User: The target is bacterial shikimate kinase: MNQRPTTNDQRPNIVLIGFMGSGKTVVGKNLSSILSRPFIDTDSLIEQRQAKTITEIFDQDSEAGFRKLEALMVAEVTGKKNQVISVGAGAVLDPKNADNLKKSGILIYLKTDFSTTYDRIKASKNRPLLAASGSRDDMQALFESRRITYESISDYIVGTMNKSPKEVAEEIIEELRSDGKI

The starting minibinder is: SLEEEIKEAKAALIQAMKDYDELIKEGEIDDDEREMSRELVDDKMSIFTMKMKIAERLGEDYLVELLQ

The two are predicted to dock like this:
Amino acid sequence: MNQRPTTNDQRPNIVLIGFMGSGKTVVGKNLSSILSRPFIDTDSLIEQRQAKTITEIFDQDSEAGFRKLEALMVAEVTGKKNQVISVGAGAVLDPKNADNLKKSGILIYLKTDFSTTYDRIKASKNRPLLAASGSRDDMQALFESRRITYESISDYIVGTMNKSPKEVAEEIIEELRSDGKI
Amino acid sequence: SLEEEIKEAKAALIQAMKDYDELIKEGEIDDDEREMSRELVDDKMSIFTMKMKIAERLGEDYLVELLQ
Repeated sequence: MNQRPTTNDQRPNIVLIGFMGSGKTVVGKNLSSILSRPFIDTDSLIEQRQAKTITEIFDQDSEAGFRKLEALMVAEVTGKKNQVISVGAGAVLDPKNADNLKKSGILIYLKTDFSTTYDRIKASKNRPLLAASGSRDDMQALFESRRITYESISDYIVGTMNKSPKEVAEEIIEELRSDGKI
Repeated sequence: SLEEEIKEAKAALIQAMKDYDELIKEGEIDDDEREMSRELVDDKMSIFTMKMKIAERLGEDYLVELLQ
């Protein structure tokens, strides 16, 4: 039997996780283009499906309601294969979401550091919310807590500092091909 | 105080959501800028939730009821 039905439809998902400013969307779109796989952003999809602003979602369903929508969306997208998925930064903190994502594909942690992320937030010219931001200490604690989780669950860790999004995407592809994963 | 911290975290979350909604209305948005703004909402939400859970653990249910 020389038939091993290998189609792109059977390949595992590539799931990007990482803290804000890691470039998940831009790296994900580069991967999508190079690999000819659909790009899925779970946050955008939630908003699209609800046909509501993020403020409207929170006003009607609170934080708990948003996390429920997030879990439903993760379950839906992980039921398909051969995708590039960008997941909201907090989504993987729910063990059910983490399990669904890990079962569906290869988790890639796009690593940056807190100082670089924080400096980008402070330097944003179009972000009055940065002037009203909460404690830097609170954000740093959140970053460290999430870093521990991301490192624990990821299959690959790819540094993003001093690299273009295209360079990061190419590094991911090289690592996956080297391991026979794509 | 914990009450002041929770109020500050809630206000930061509300402001982040408003800023994201305004950014989306503008159209033609850089992907990196949109991601940063959207992820900041998630960060502020996580911080707010963390402080509310601290209040619950300390038995300060009146803060949870008042500020949720």

All structures and binding outcomes here are computed, not measured.

Binder Met36 rests against the target's Met20, Arg120 and Ile121, Lys44 grazes its Gly134 and Met139, and Lys51 pairs with its Asp138. True or false: M36L/K44R/K51D changes binding very little.

Advisor: False; predicted binding deteriorates sharply, and no reliable pose emerges. K51D may turn a salt bridge into repulsion, though the three replacements cannot be separated.

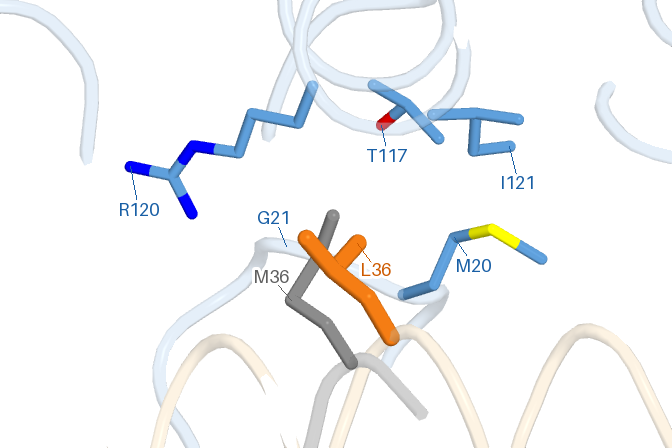
M36L, with the old side chain gray, the new one orange, and target residues including Met20, Arg120 and Ile121 blue. The close-ups each come from a single predicted structure, whose polar contacts are dashed; the text goes by what most predictions agree on, which may be fewer bonds.

User: Binder Leu40 contacts the target's Met20. Would you keep L40K or drop it?

Advisor: Drop it; modelled binding suffers. The lysine still meets Met20 and hydrogen-bonds to target Ser124, but binder Glu39 loses its bond to the target's Ala89 backbone. A charge probably suits this greasy spot poorly.

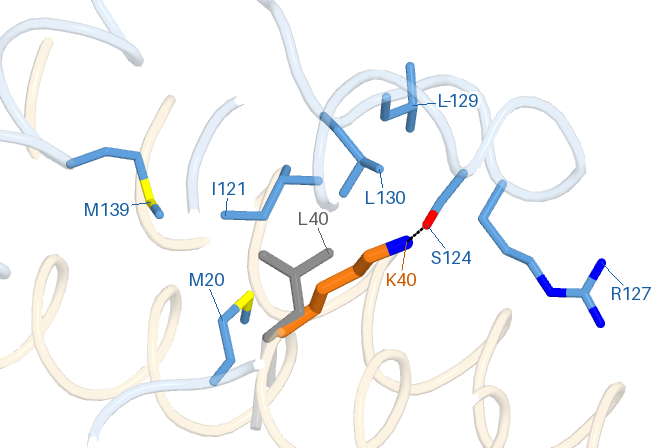
L40K beside target Met20, Ile121 and Ser124.

User: Binder Glu35 holds the target's Lys24 by side chain and backbone, Leu40 meets its Met20, and Ser46 hydrogen-bonds to its Arg67 and Arg146. In which direction does E35Y/L40Y/S46P push binding?

Advisor: Steeply downward in the prediction, leaving no trustworthy pose. Proline may disrupt the binder's second helix, and the tyrosines may crowd the interface.

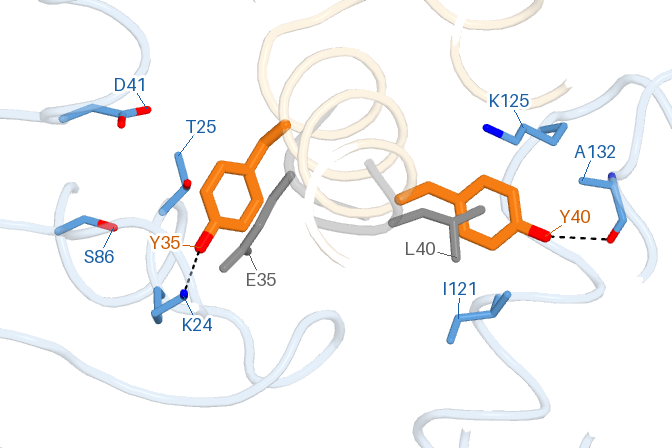
L40Y and E35Y with target Lys24, Thr25 and Ile121.

User: Binder Gln15 has no steady partner, Lys44 skims the target, and Ser46 bonds to those two arginines. Does Q15E/K44A/S46Y bind more tightly or more loosely than the current lead?

Advisor: Neither; it is predicted to bind about as well, so the starting design stays. Tyr46 lies against target Leu93, Leu142 and Arg146, and Glu15 reaches target Pro128. The pose shifts and the hydrogen bonds of Ser46 disappear, perhaps cancelling those gains.

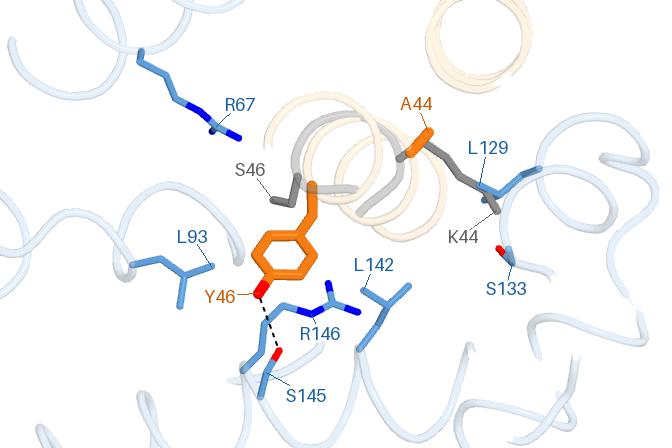
S46Y and K44A with target Leu93, Leu129, Leu142 and Arg146.

User: Binder Leu23 brushes the target's Arg127, Glu39 pairs with its Lys24, and Met45 rests on its Phe58, Glu63 and Phe66. True or false: L23N/E39K/M45I makes little difference.

Advisor: False; computed binding falls greatly, without a dependable pose. Placing a positive charge beside target Lys24 is a plausible cause, but this mutant does not isolate it.

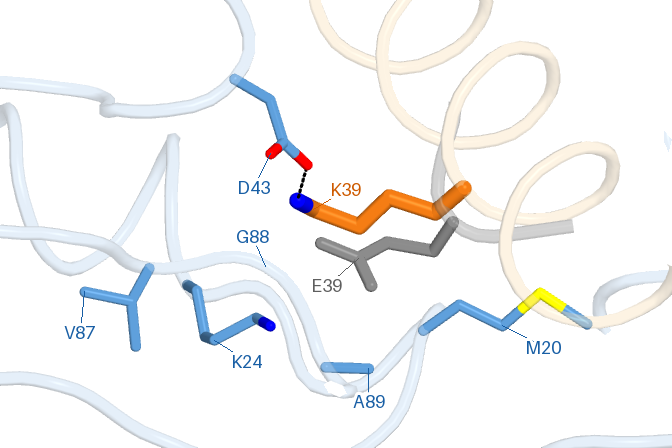
E39K near target Met20, Lys24 and Ala89.

User: Binder Leu23 is peripheral, Glu33 hydrogen-bonds to target Asn126, and Glu35 holds target Lys24. Keep L23M/E33K/E35A or drop it?

Advisor: Either way; predicted binding hardly shifts, and the current lead stands. Met23 and Lys33 find no steady partners, and Ala35 only grazes target Thr25. Both glutamates' contacts seem dispensable in this combination.

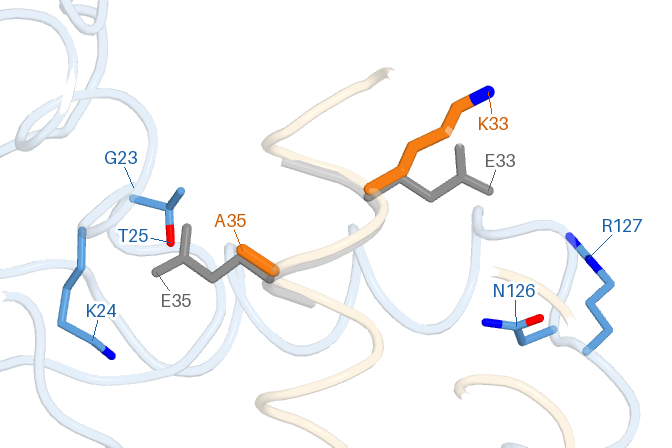
E35A and E33K with target Lys24, Thr25 and Asn126.

User: Binder Glu35 also sits against target Gly23. In which direction does E35W alone push binding?

Advisor: Far downward, by the prediction. Tryptophan scarcely reaches target Lys24 and Thr25, the pose moves, and binder Arg38 loses its salt bridge to target Glu47. Since a mutant carrying alanine here is tolerated, bulk is a likelier problem than lost charge.

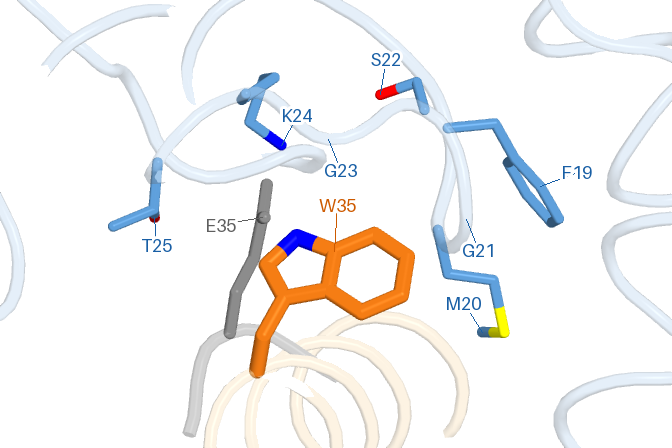
E35W beside target Gly23, Lys24 and Thr25.

User: Binder Tyr20 contacts the target's Glu47 and Ile54, Ser37 skims its Arg127, and Ser46 bonds to its Arg67 and Arg146. Does Y20N/S37N/S46W bind more tightly or more loosely?

Advisor: More loosely in the model. Trp46 leans on target Arg67 and Leu93 without serine's hydrogen bonds, while Asn20 and Asn37 make little contact. Losing the tyrosine's packing and its hydrogen bond to Glu47 may contribute.

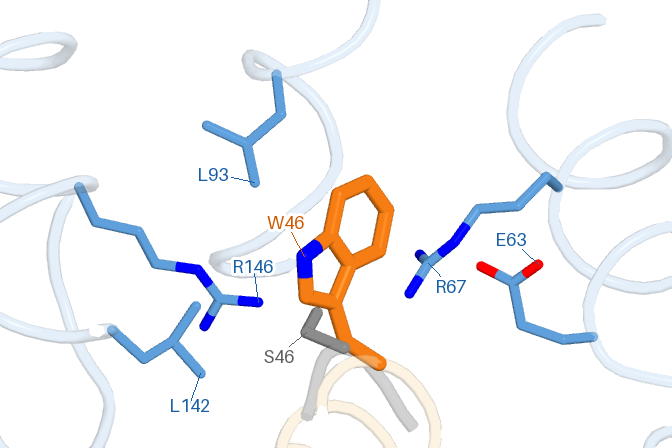
S46W among target Arg67, Leu93 and Arg146.

User: Binder Ala12 has no steady contact, Ser37 has very little, and Ser46 bonds to the arginine pair. True or false: A12L/S37Q/S46T changes binding very little.

Advisor: False; predicted binding improves, and this mutant becomes the current lead. Leu12, on the first helix, reaches target Leu129 and Ala132, and Gln37 meets target Asn126. Thr46 retains a hydroxyl and both hydrogen bonds. Adding packing while preserving those bonds probably helps, though no single replacement can take the credit.

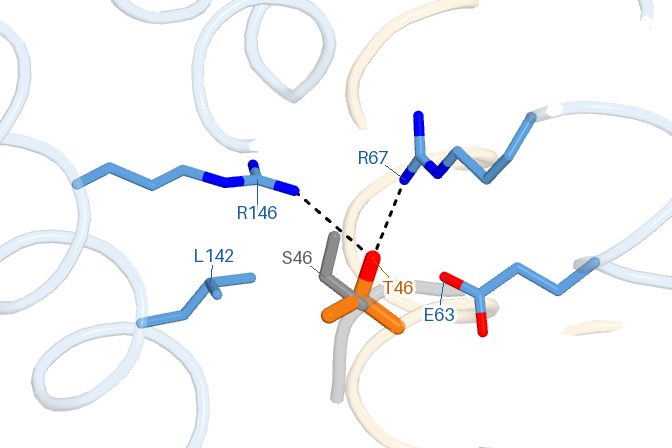
S46T with target Arg67, Leu142 and Arg146.

User: Binder Tyr20 bonds to target Glu47, while binder Asp43 and Lys51 form salt bridges with target Arg146 and Asp138. Would you keep Y20K/D43L/K51Q?

Advisor: Drop it; expected binding suffers badly. Leu43 contacts target Ile121 and Leu142, but Lys20 and Gln51 hardly engage, and the pose shifts. Removing three polar anchors together may be too costly.

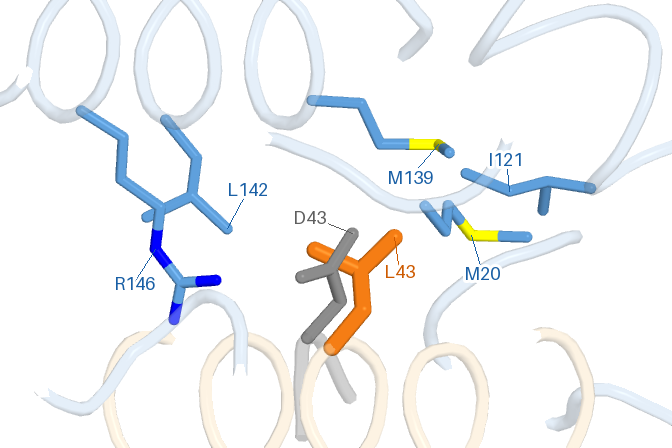
D43L near target Ile121, Leu142 and Arg146.

User: Binder Asp31 and Glu35 pair with the target's Lys29 and Lys24, and Ile47 rests on its Asp138 and Met139. Which way does D31E/E35A/I47L push binding?

Advisor: Downward, as modelled. Both salt bridges go, Leu47 moves to target Leu142, and binder Leu40 loses packing. E35A is tolerated in an earlier combination, so releasing both lysines, or the altered packing, may matter more.

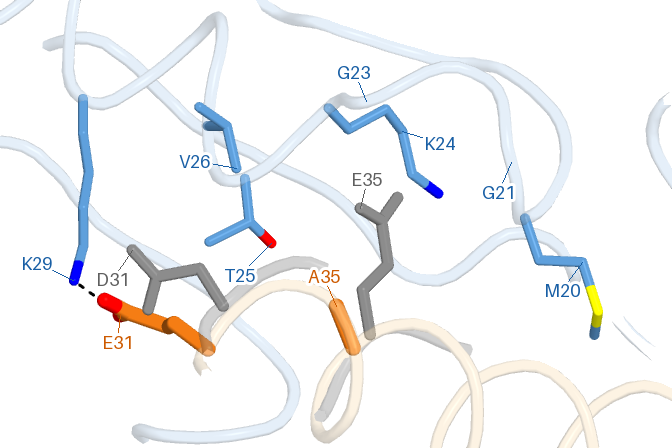
E35A and D31E with target Lys24, Thr25 and Lys29.

User: Binder Met17 lies on target Ile54 and Phe58. Does M17K bind more tightly or more loosely than the current lead?

Advisor: More tightly in the prediction, so it is carried forward. The lysine runs along target Thr55 and Phe58 and forms a salt bridge with target Asp59. Its hydrocarbon stem likely stands in for methionine while its charged tip adds an attraction.

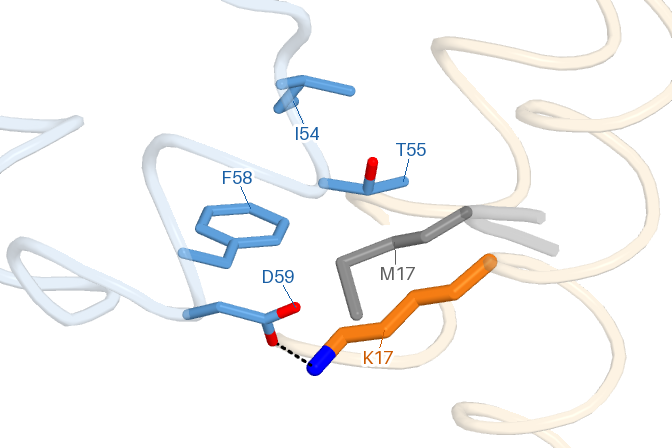
M17K beside target Thr55, Phe58 and Asp59.

User: Binder Asp19 and Leu23 make little or no contact, whereas Arg38 pairs with the target's Asp41, Asp43 and Glu47. True or false: D19P/L23Y/R38I leaves binding much the same.

Advisor: False; computed binding deteriorates severely. In a shifted pose, Pro19 and Tyr23 reach target Pro128 and Asn126, but Ile38 barely engages. Isoleucine cannot complement the acidic cluster, and proline may also distort the first helix.

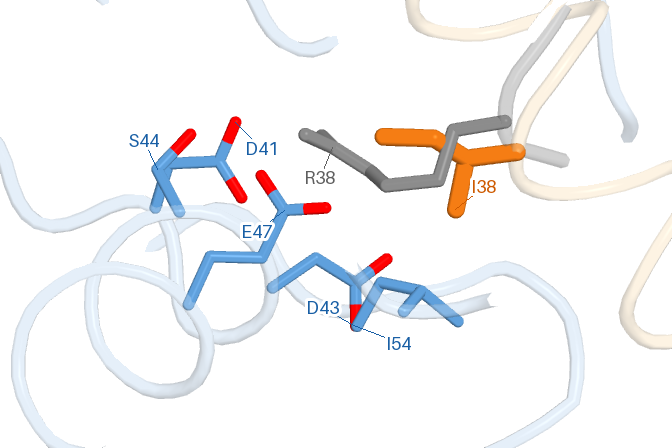
R38I with target Asp41, Asp43 and Glu47.

User: Binder Arg38 serves that cluster, Val41 touches target Ile54, Thr55 and Phe58, and Lys51 pairs with target Asp138. Keep R38Y/V41I/K51R or drop it?

Advisor: Drop it; predicted binding is far weaker. Arg51 preserves its salt bridge and Ile41 most of its packing, while Tyr38 lies against target Asp43 and Glu47 without balancing their charge. Losing Arg38 is the likeliest cause, though it is not isolated.

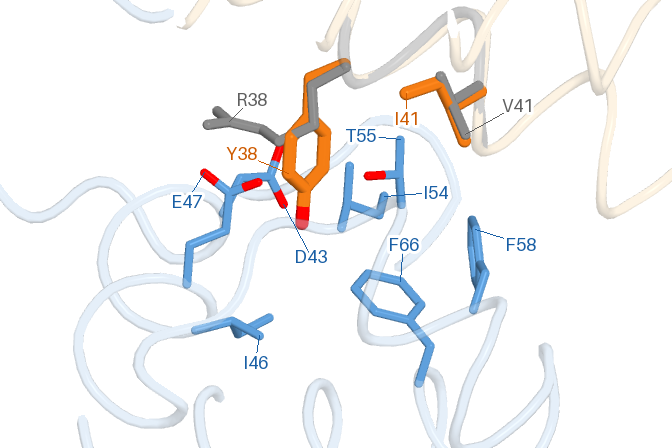
R38Y and V41I with target Asp43, Glu47, Ile54 and Phe58.

User: Binder Asp31 and Glu39 pair with the target's Lys29 and Lys24, and Lys44 now hydrogen-bonds to its Ser135. In which direction does D31V/E39K/K44N push binding?

Advisor: Sharply downward in the model, with no credible pose. As in the other E39K mutant, repulsion from target Lys24 is plausible, here perhaps compounded by losing binder Asp31.

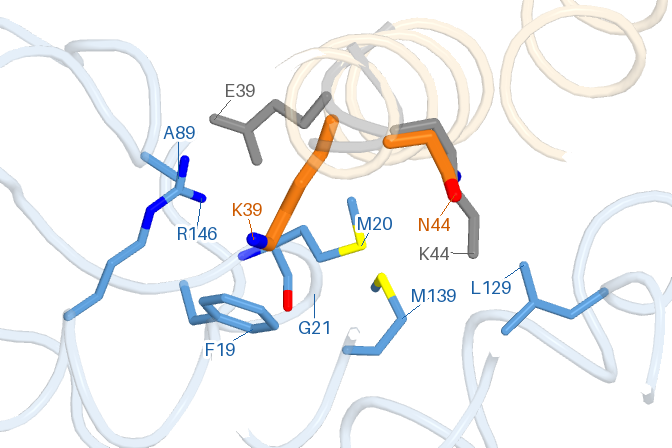
E39K and K44N, laid onto the earlier design's pose, near target Met20, Ala89 and Met139.

User: Binder Glu8 skims target Ala132, Gly134 and Ser135. Does E8F bind more tightly or more loosely?

Advisor: Neither; predicted binding is about equal, so the current lead stays. Phenylalanine settles against all three and target Leu129. These added contacts do not explain the unchanged result.

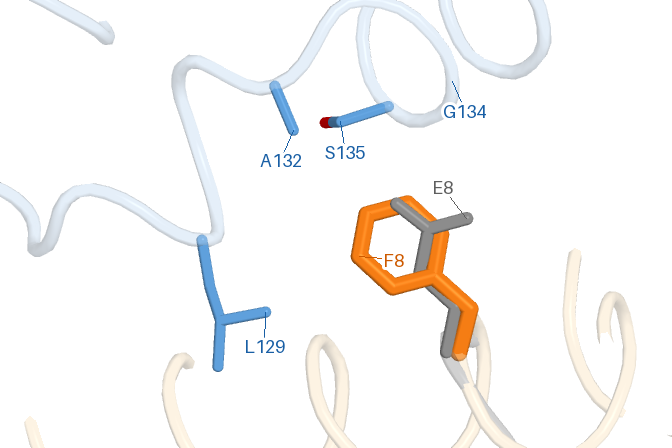
E8F beside target Leu129, Ala132, Gly134 and Ser135.

User: Binder Met36 rests on target Arg120 and Ile121, binder Asp43 pairs with target Arg146, and Lys44 bonds to target Ser135. True or false: M36F/D43A/K44R changes binding very little.

Advisor: False; modelled binding improves, and all three replacements are kept. Phe36 spans target Met20, Gly21, Arg120 and Ile121, while Ala43 and Arg44 meet target Met139. Binder Glu33 also gains a salt bridge to Arg120. Together these may outweigh the lost pairing with Arg146.

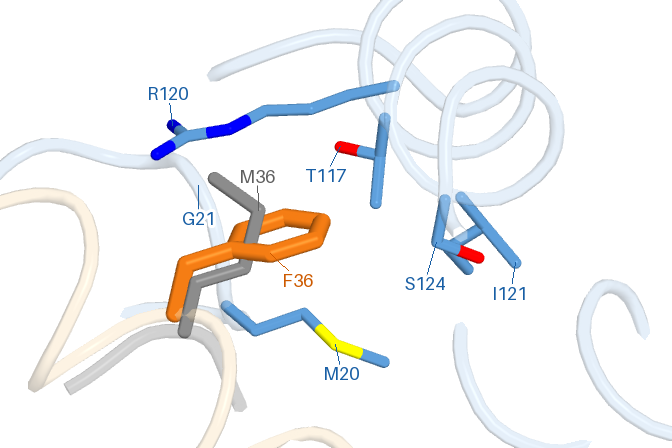
M36F among target Met20, Gly21, Arg120 and Ile121.

User: Which design is best overall?

Advisor: The one carrying A12L/M17K/M36F/S37Q/D43A/K44R/S46T, which has a confidently modelled interface and is predicted to bind far better than the start: SLEEEIKEAKALLIQAKKDYDELIKEGEIDDDEREFQRELVDARMTIFTMKMKIAERLGEDYLVELLQ

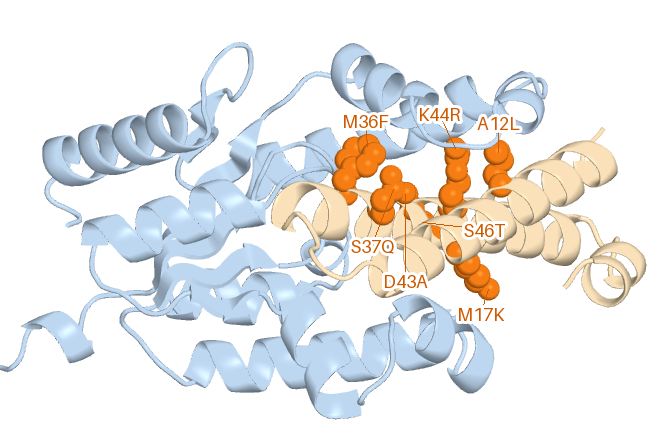
The final complex, with the target pale blue, the binder pale orange and the replaced side chains as orange spheres.

User: What does this target want from a binder?

Advisor: The predictions favor matched charges along the binder's second helix: Arg38 for the target's Asp41, Asp43 and Glu47, Glu39 for its Lys24, Asp31 for its Lys29, and a positive residue at 51 for its Asp138. They also favor hydrophobic Phe36 and Leu40 against target Met20 and Ile121, and a small hydroxyl at 46 for target Arg67 and Arg146, although a tyrosine mutant is tolerated.

On the first helix, they favor Lys17 near target Asp59, Tyr20 against target Glu47 and Ile54, and Leu12 on target Leu129.

They disfavor a bulky ring at binder position 35, lysine at 39 or 40, an uncharged residue at 38, and proline within either helix. Among these preferences, only those at 17, 35 and 40 rest on single replacements; the others are inferred from combined mutants and their contacts.